# Sequence variants of a minibinder against the thioesterase THEM4

The target was the acyl-coenzyme A thioesterase THEM4 from Actinomycetota.

Target sequence: MKVAADGTIPEHHPNCLGCGSQNPAGMGLRLRVDGDLLRGTITFDRRHEGAPGIVHGGAVATVLDDSLGSLLIVLGTPAVTANLNVSFRAPALLERPMQIEAWAVGRDGRKLHLHGRLLDNETVIAEAQALFLIVDVTHFESGGHALLPGWEDWSPASDPSPDA

Starting minibinder sequence: GKSGYDFIGIFRDKDGNIRALQLRFKDGIVYSVIYDTDGNQLKKFASPSPEEAVRKLIKIFPNQADFVRRIVLQ

Modelled complex:
Amino acid sequence: MKVAADGTIPEHHPNCLGCGSQNPAGMGLRLRVDGDLLRGTITFDRRHEGAPGIVHGGAVATVLDDSLGSLLIVLGTPAVTANLNVSFRAPALLERPMQIEAWAVGRDGRKLHLHGRLLDNETVIAEAQALFLIVDVTHFESGGHALLPGWEDWSPASDPSPDA
Amino acid sequence: GKSGYDFIGIFRDKDGNIRALQLRFKDGIVYSVIYDTDGNQLKKFASPSPEEAVRKLIKIFPNQADFVRRIVLQ
């Protein structure tokens, strides 16, 4: 699945909780490449409620994680979430169009550092910092090293260490 | 220069194609790799200084010159 020429990010899967168009519980995240980051909109509804009128913190974390995972589609680098740290700065209100932003920070070997935030107008609702681990599906032929589940049909990007 | 890990980020080239740029800063040399969205390496080069790297990268990414300067010179 590839990024469109206009920068539109395809859904991960029709049933994806964050972006899947066919998931009844789906959050409807829509993302595109916008300059040096991914940008998108999200409006939460009563299915995502925590306290009355307020989006569940887990739903906020879900869209942040999904937005960071969508960077992998753009970078062409299959990876899995190893750590997600979310700071909640203000309440996320139901039925408000909000903006999500995601960007890559850096890479150290297999470690990919990705950041994101959720905005209501100009107010930062939440921020995320995550560590993703790049996986190499070609290692499955070496036997006994399938510690990372489920990605056998991906072709992970090589570490781009330049020649001196 | 910038140490600890490689920069990686999203760019559009002069033809509007979406690219990923990876930079490594080591001993004053800037190593640059440009990928397509399938993860294929399209271009790889080393620059003897941050200033030379900026000049080369701006030719490839002219519409993001300020961003190039921020990531290479800061």

All structures and binding outcomes described here were computed, and none was measured.

(1) The mutation K44H replaced a lysine in the binder's fourth strand that only grazed target Ser161. The variant scored below the parent sequence, here the starting design, and was set aside. It could not be placed on the target with confidence. So faint a contact explained little, although the reach or charge of lysine may have mattered.

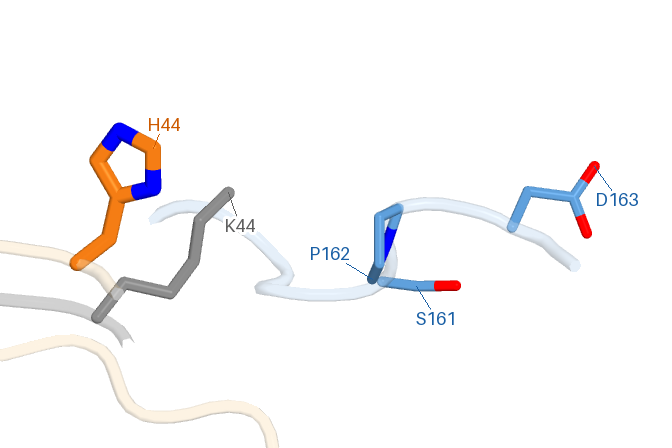
K44H near target Ser161, Pro162 and Asp163, with the old side chain in gray, the new one in orange and target residues in blue. Only one of the repeated predictions is pictured each time, with dashes for its possible hydrogen bonds; the description keeps to bonds found in a majority of the models.

(2) In the binder's first strand, F11L changed a phenylalanine that had no consistent contact with the target. Predicted binding was stronger, and the variant became the parent sequence. Leu11 merely brushed target Gly35, but neighboring Ile10 gained packing against target Val33 and Leu37. Binder Asp6 no longer lay near the like charge of target Asp159, while binder Gln22 lost its packing on Pro160. The smaller hydrophobic residue probably acted indirectly, by letting the strand settle differently.

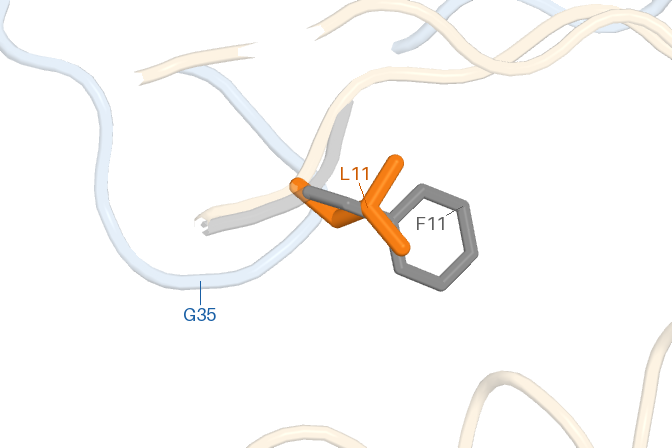
F11L beside target Gly35.

(3) D6Y/Q64H altered two binder sites. Asp6, in the first strand, had formed a backbone-to-backbone hydrogen bond with target Arg107 and touched Pro162, while the loop residue Gln64 had rested on target Gly35. The pair scored far below the parent sequence and was dropped. No reliable complex emerged, and the loss could not be assigned to either new ring alone.

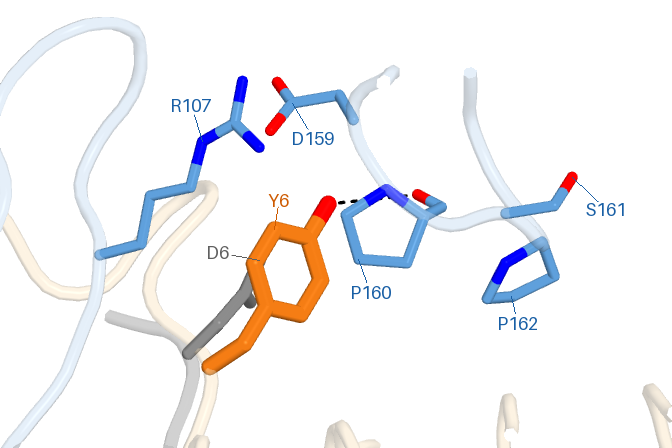
D6Y with target Arg107 and the stretch from Asp159 to Pro162.

(4) A20V enlarged an alanine in the binder's second strand that lay just within reach of target Leu75. The mutation was predicted to weaken binding greatly, so the parent sequence stood. Val20 did pack against Leu75, but binder Asp6 lost its backbone bond to target Arg107, and binder Tyr5 and Ile10 left target Gly106 and Val33, respectively. In this background, the added bulk seemed to shift the first strand out of position.

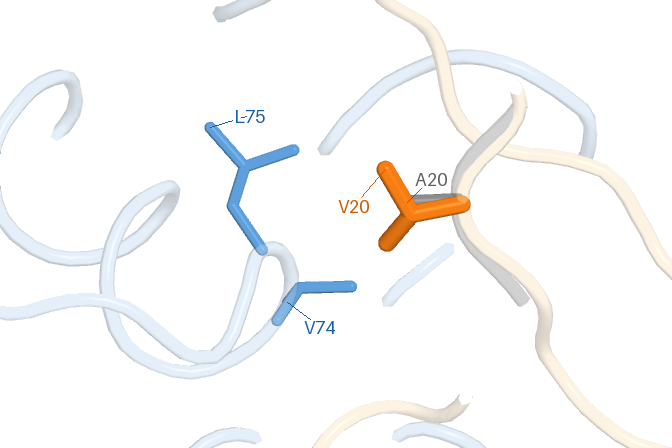
A20V next to target Val74 and Leu75.

(5) Also in the second strand, Q22L replaced a glutamine that hydrogen-bonded to the backbone of target Pro160 and lay against Pro162. The variant underperformed severely in silico and was discarded. Its binding mode was left uncertain. A leucine side chain cannot form hydrogen bonds, and a wholly nonpolar group may have been a poor partner for the backbone of this target loop.

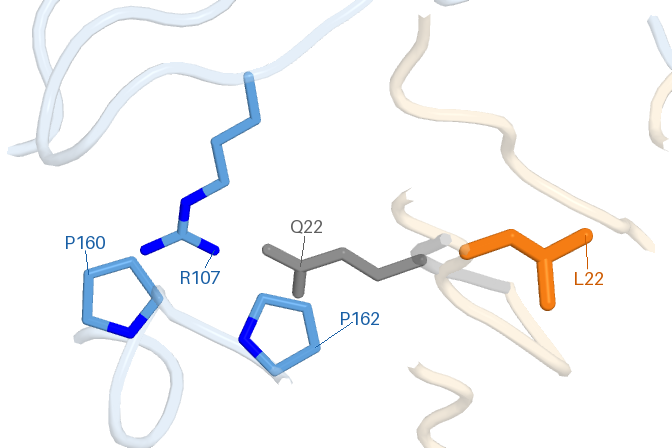
Q22L laid onto the pose of the parent sequence, with target Arg107, Pro160 and Pro162.

(6) K26Y exchanged a second-strand lysine, salt-bridged to target Asp163, for tyrosine. Predicted binding was weaker, and lysine was retained. The ring packed on target Pro162, but the salt bridge was gone, as was a hydrogen bond from binder Arg24 to target Ser161. Packing on proline apparently did not repay the loss of polar contacts with the target's acidic tail.

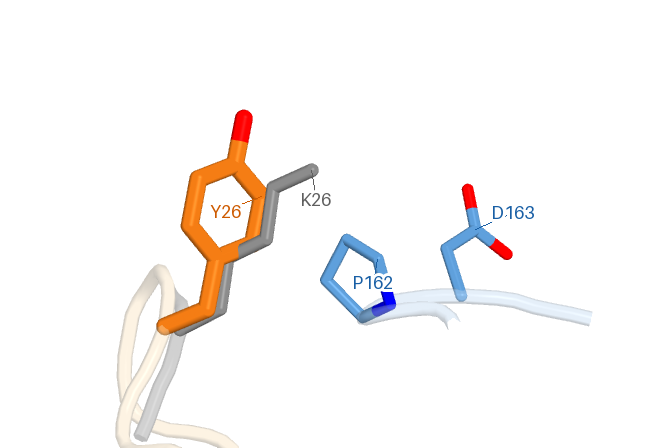
K26Y alongside target Pro162 and Asp163.

(7) K44F returned to binder Lys44, which in the current parent sequence touched target Pro162 and hydrogen-bonded to the backbone of Ala164. The variant scored far below that parent and was not kept. As with histidine, the prediction settled on no dependable arrangement of the two chains. Together, the results suggested that a flexible, positively charged side chain suited the target's C-terminus better than a ring.

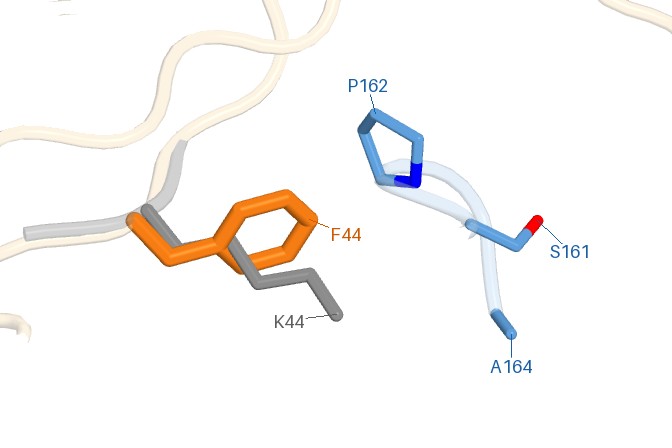
K44F superimposed on the pose of the parent sequence, with target Ser161, Pro162 and Ala164.

(8) G39N added a side chain to a binder loop where glycine had only skimmed target Leu75 and Gly76. This variant outperformed the parent sequence in silico and took its place. Asn39 packed against target Gly76, Thr77 and Ala157 and hydrogen-bonded to the backbone of Pro156. Binder Tyr5 and Ile18 also gained contacts with target Val105 and Val3, respectively. The small amide probably helped by spanning two target segments that glycine could not bridge.

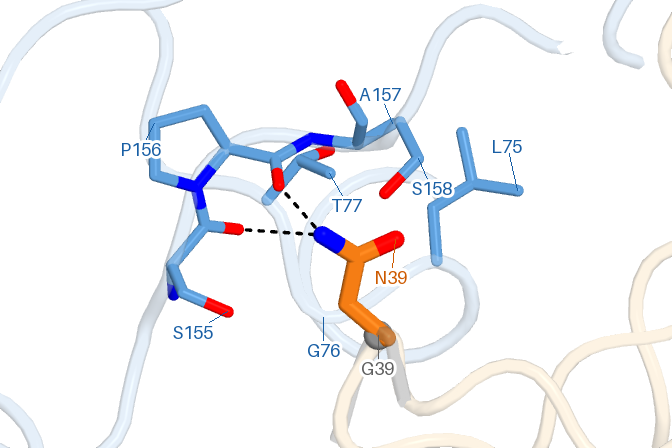
G39N among target Leu75 to Thr77 and Ser155 to Ser158.

(9) D6S removed the charge from binder Asp6, which bonded to the backbone of target Arg107 and again sat near the negative charge of Asp159. Predicted binding was essentially unchanged, and the parent sequence stayed as it was. Ser6 preserved the bond without the like-charge pairing. This implied that the repulsion cost little and that the position contributed chiefly through its main chain.

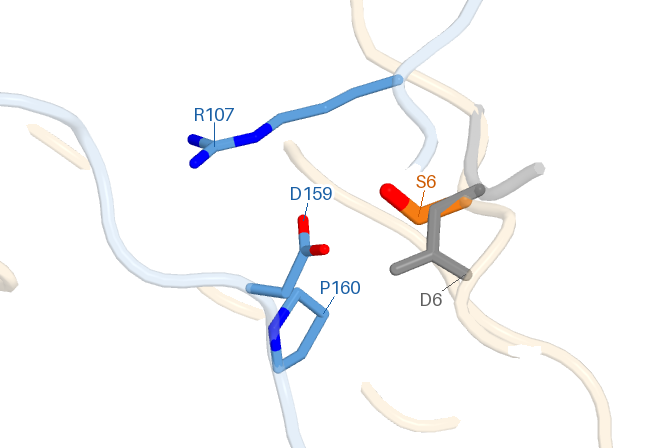
D6S with target Arg107, Asp159 and Pro160.

(10) With Q64T, the binder loop glutamine resting on target Gly35 became a shorter, branched residue. The mutation was predicted to weaken binding and was not carried forward. Thr64 made no lasting contact, and binder Ile10 lost its packing against target Val33, Asp36 and Leu38. Threonine may have lacked the reach to hold this target loop against the binder.

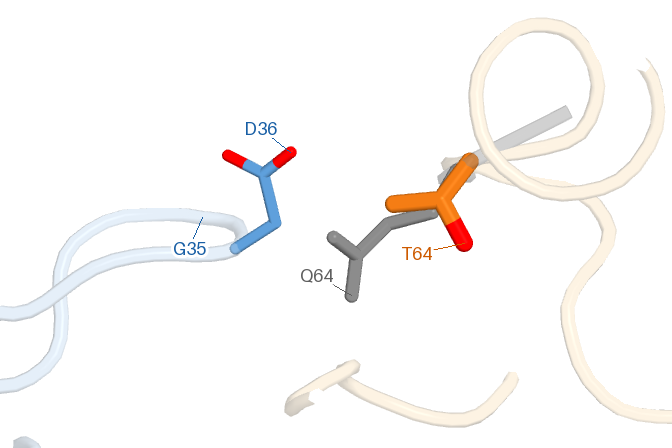
Q64T near target Gly35 and Asp36.

(11) R70H replaced an arginine in the binder's second helix that formed a salt bridge with target Asp36. The variant scored below the parent sequence, which was kept. His70 had no steady partner on the target, and contacts from binder Ile10 to target Leu38 and from binder Gln64 to target Gly35 disappeared. Shorter and mostly uncharged, histidine was presumably unable to secure the acidic loop as arginine had.

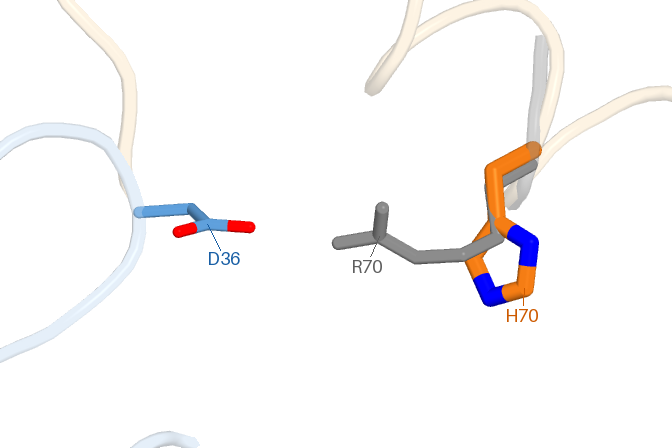
R70H and target Asp36.

(12) F7P/A20V combined mutations in the binder's first two strands, where Phe7 had lightly touched target Ala104, Val105 and Gly106, and Ala20 had grazed target Leu75. Predicted binding was stronger, and both mutations entered the parent sequence. Pro7 stayed in marginal contact with Val105 and Gly106, Val20 packed on Leu75, and binder Ile8 gained target Ala104. Binder Tyr5 lost target Asp108, and binder Ile10 lost target Val33 and Asp36. Since A20V alone had fared badly, proline may have helped the strand accommodate valine. However, F7P was not tested alone, and G39N had been added in the meantime.

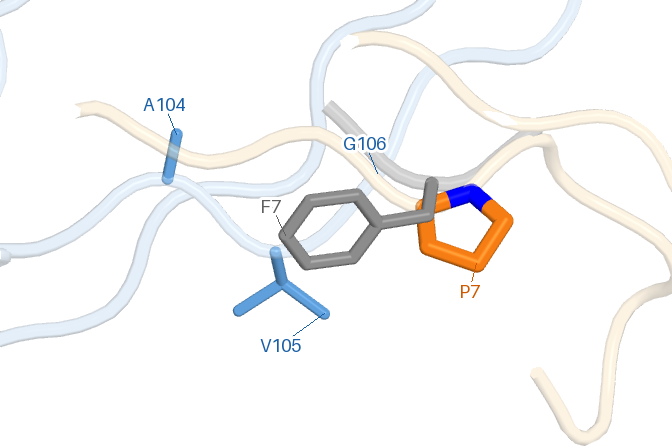
F7P beside target Ala104, Val105 and Gly106.

(13) R12F/N39L made two polar binder residues hydrophobic. Arg12, in the first strand, had hydrogen-bonded to the backbone of target Ala5 and Asp6, and Asn39 had packed on target Gly76 and Ala157. The variant underperformed by a wide margin in silico and was abandoned. No trustworthy pose was obtained. Losing side chains able to bond to the target backbone was a plausible cause, but the two effects could not be separated.

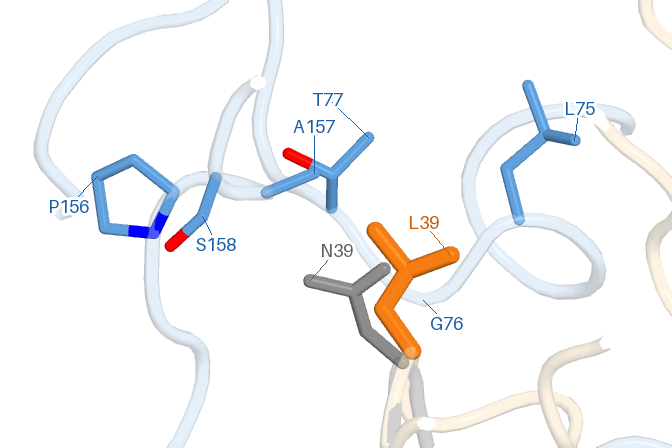
N39L laid onto the pose of the parent sequence, with target Leu75 to Thr77 and Pro156 to Ser158.

(14) D6Y was next examined alone, at the binder aspartate that paired with the backbone of target Arg107 and lay close to Asp159. It scored below the parent sequence and was rejected. Tyr6 kept the backbone bond and packed on target Pro160, but binder Arg12 now approached the like charge of target Arg32. Because serine had been tolerated, the bulk of tyrosine was a likelier cause than the missing negative charge.

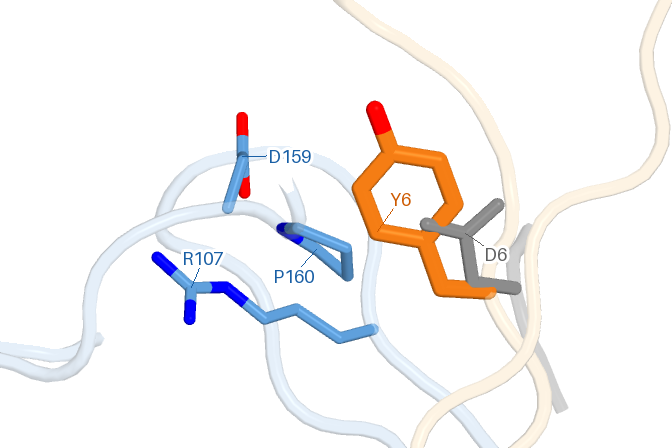
D6Y near target Arg107, Asp159 and Pro160.

(15) P7Y put an aromatic ring back at binder position 7, where proline made only glancing contact with target Val105 and Gly106. Predicted binding was much weaker, and proline remained. Tyr7 packed on Val105, and binder Arg12, Gln22 and Arg24 gained contacts with target Val33, Arg107 and Pro160, respectively. Binder Ile8, however, lost its backbone hydrogen bond to Val105 and its packing on Ala104 and Gly106. Pairing between the binder and target strands appeared to matter more than these scattered gains.

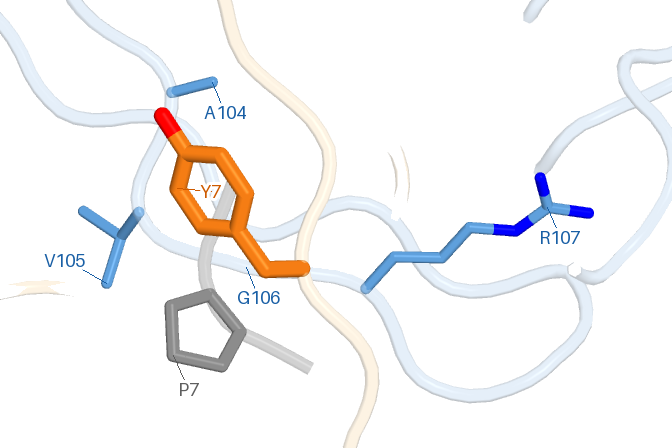
P7Y with the target segment from Ala104 to Arg107.

(16) Q64R placed a longer, positively charged residue at the binder loop position that touched target Gly35. The variant scored about level with the parent sequence and was not adopted. Arg64 packed against target Asp36 and formed a salt bridge with it, while binder Ile10 gained target Leu75. Unlike threonine, arginine reached the target loop, but its charge may have added little because binder Arg70 already engaged Asp36.

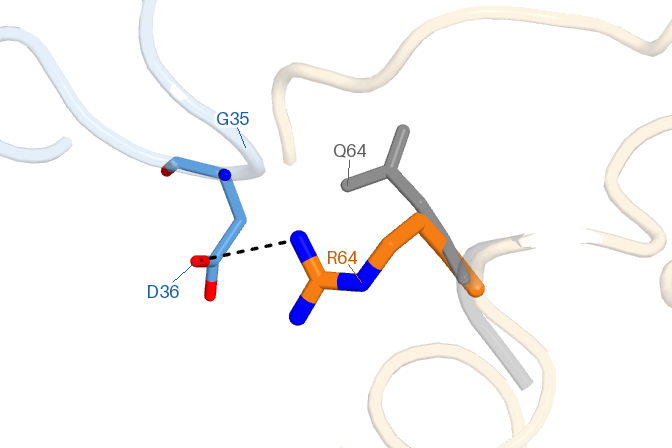
Q64R beside target Gly35 and Asp36.

(17) I8L/R12Y changed two residues in the binder's first strand. Ile8 had packed on target Leu75, Ala104, Gly106 and Arg107 and paired with the backbone of Val105, while Arg12 had bonded to the backbone of target Ala5 and Asp6. Predicted binding hardly moved, and the parent sequence was retained. Leu8 kept all of its predecessor's partners except Arg107. Tyr12 packed on target Val33 and Gly35 and bonded to the Val33 backbone, and binder Asn39 regained target Thr77. Both mutations may have been tolerated, or their effects may have offset each other.

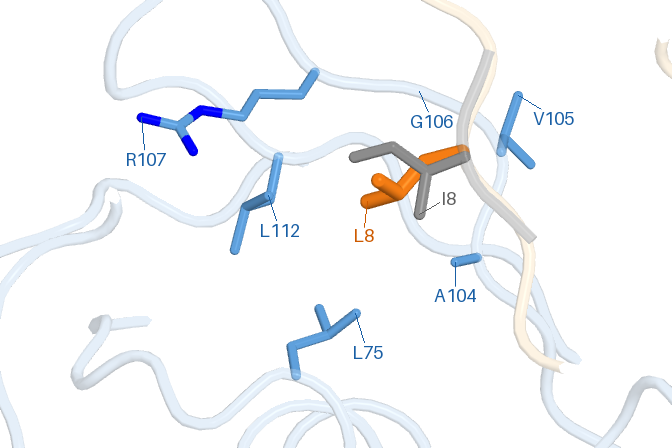
I8L among target Leu75, Ala104 to Arg107, and Leu112.

(18) L11R introduced a charge at the first-strand leucine that just brushed target Gly35. It was predicted to weaken binding sharply and was discarded. Arg11 scarcely reached target Asp36, and the salt bridge from binder Arg70 to that residue was lost. Binder Arg12 and Gln64 also lost their respective contacts with target Ala5 and Gly35. New packing of binder Ile10 on Asp36, and bonds from binder Lys44 to the backbone of target Ser161 and Ala164, did not compensate. The arginine may have disturbed the binder's arrangement around the acidic loop.

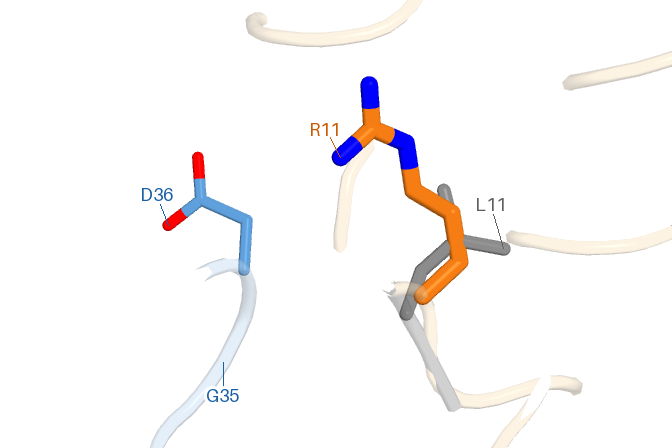
L11R near target Gly35 and Asp36.

(19) Q22Y replaced the second-strand glutamine, which now packed against target Pro160. The variant performed much like the parent sequence in silico and did not replace it. Tyr22 touched target Arg107 as well as Pro160, binder Val20 gained target Val74, and binder Arg24 formed a salt bridge with target Asp163. Binder Asn39 and Gln64, meanwhile, lost target Gly76 and Gly35, respectively. The contrast with leucine suggested that the site accepted bulk if a polar group remained, although the two were tested in different backgrounds.

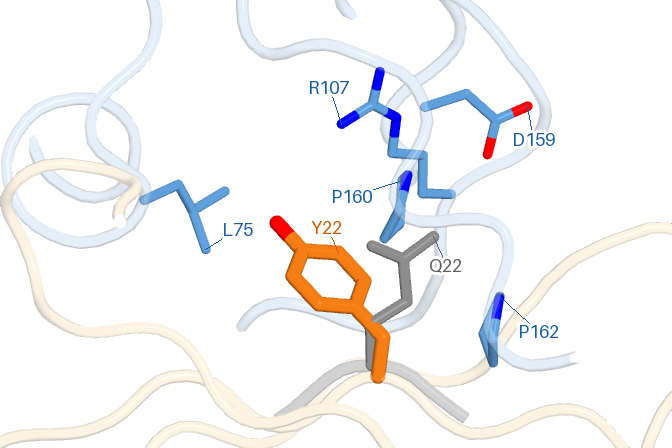
Q22Y with target Leu75, Arg107, Asp159, Pro160 and Pro162.

The highest-ranked design was variant 12, which carried F7P/F11L/A20V/G39N relative to the start. Its predicted binding was far stronger than that of the starting design, and its interface was modelled with confidence.

Final sequence: GKSGYDPIGILRDKDGNIRVLQLRFKDGIVYSVIYDTDNNQLKKFASPSPEEAVRKLIKIFPNQADFVRRIVLQ

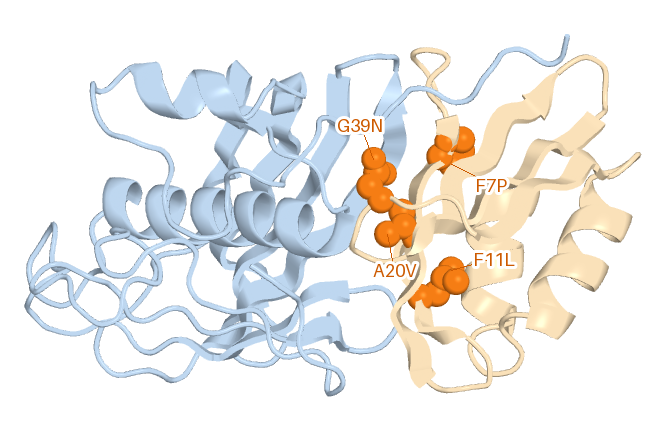
The whole final complex, with the target in pale blue, the binder in pale orange and the side chains that differ from the start as orange spheres.

Overall, the predictions favored a binder whose first strand paired with the target's, through backbone bonds from binder positions 6 and 8 to target Arg107 and Val105. Position 6 suited a small residue such as aspartate or serine, and position 8 a branched aliphatic one. Hydrophobic packing surrounded this pairing, with binder Tyr5 on the same target strand and His113, binder Ile8, Ile10 and Val20 on the target's helical Val74 and Leu75, and binder Ile18 on target Val33. Valine at binder position 20 was favored only in a variant that also had proline at 7. Leucine was preferred at binder position 11 despite making almost no contact.

Around this core, the predictions favored polar side chains with enough reach. The target's acidic tail was matched by binder Arg24 and Lys26, with lysine preferred at 44 and glutamine or tyrosine at 22. The target loop at Gly35 and Asp36 was best served by binder Arg70 and a long polar residue at 64. Binder Asn39 bridged target Gly76 and Ala157, while binder Arg12 and Asp38 engaged the target's N-terminal segment. The binder changes to avoid, on these predictions, were tyrosine at 6 or 7, arginine at 11, leucine at 22, threonine at 64, and rings in place of the basic residues at 26, 44 and 70. Added packing was not favored when it came at the expense of the backbone pairing between the two strands.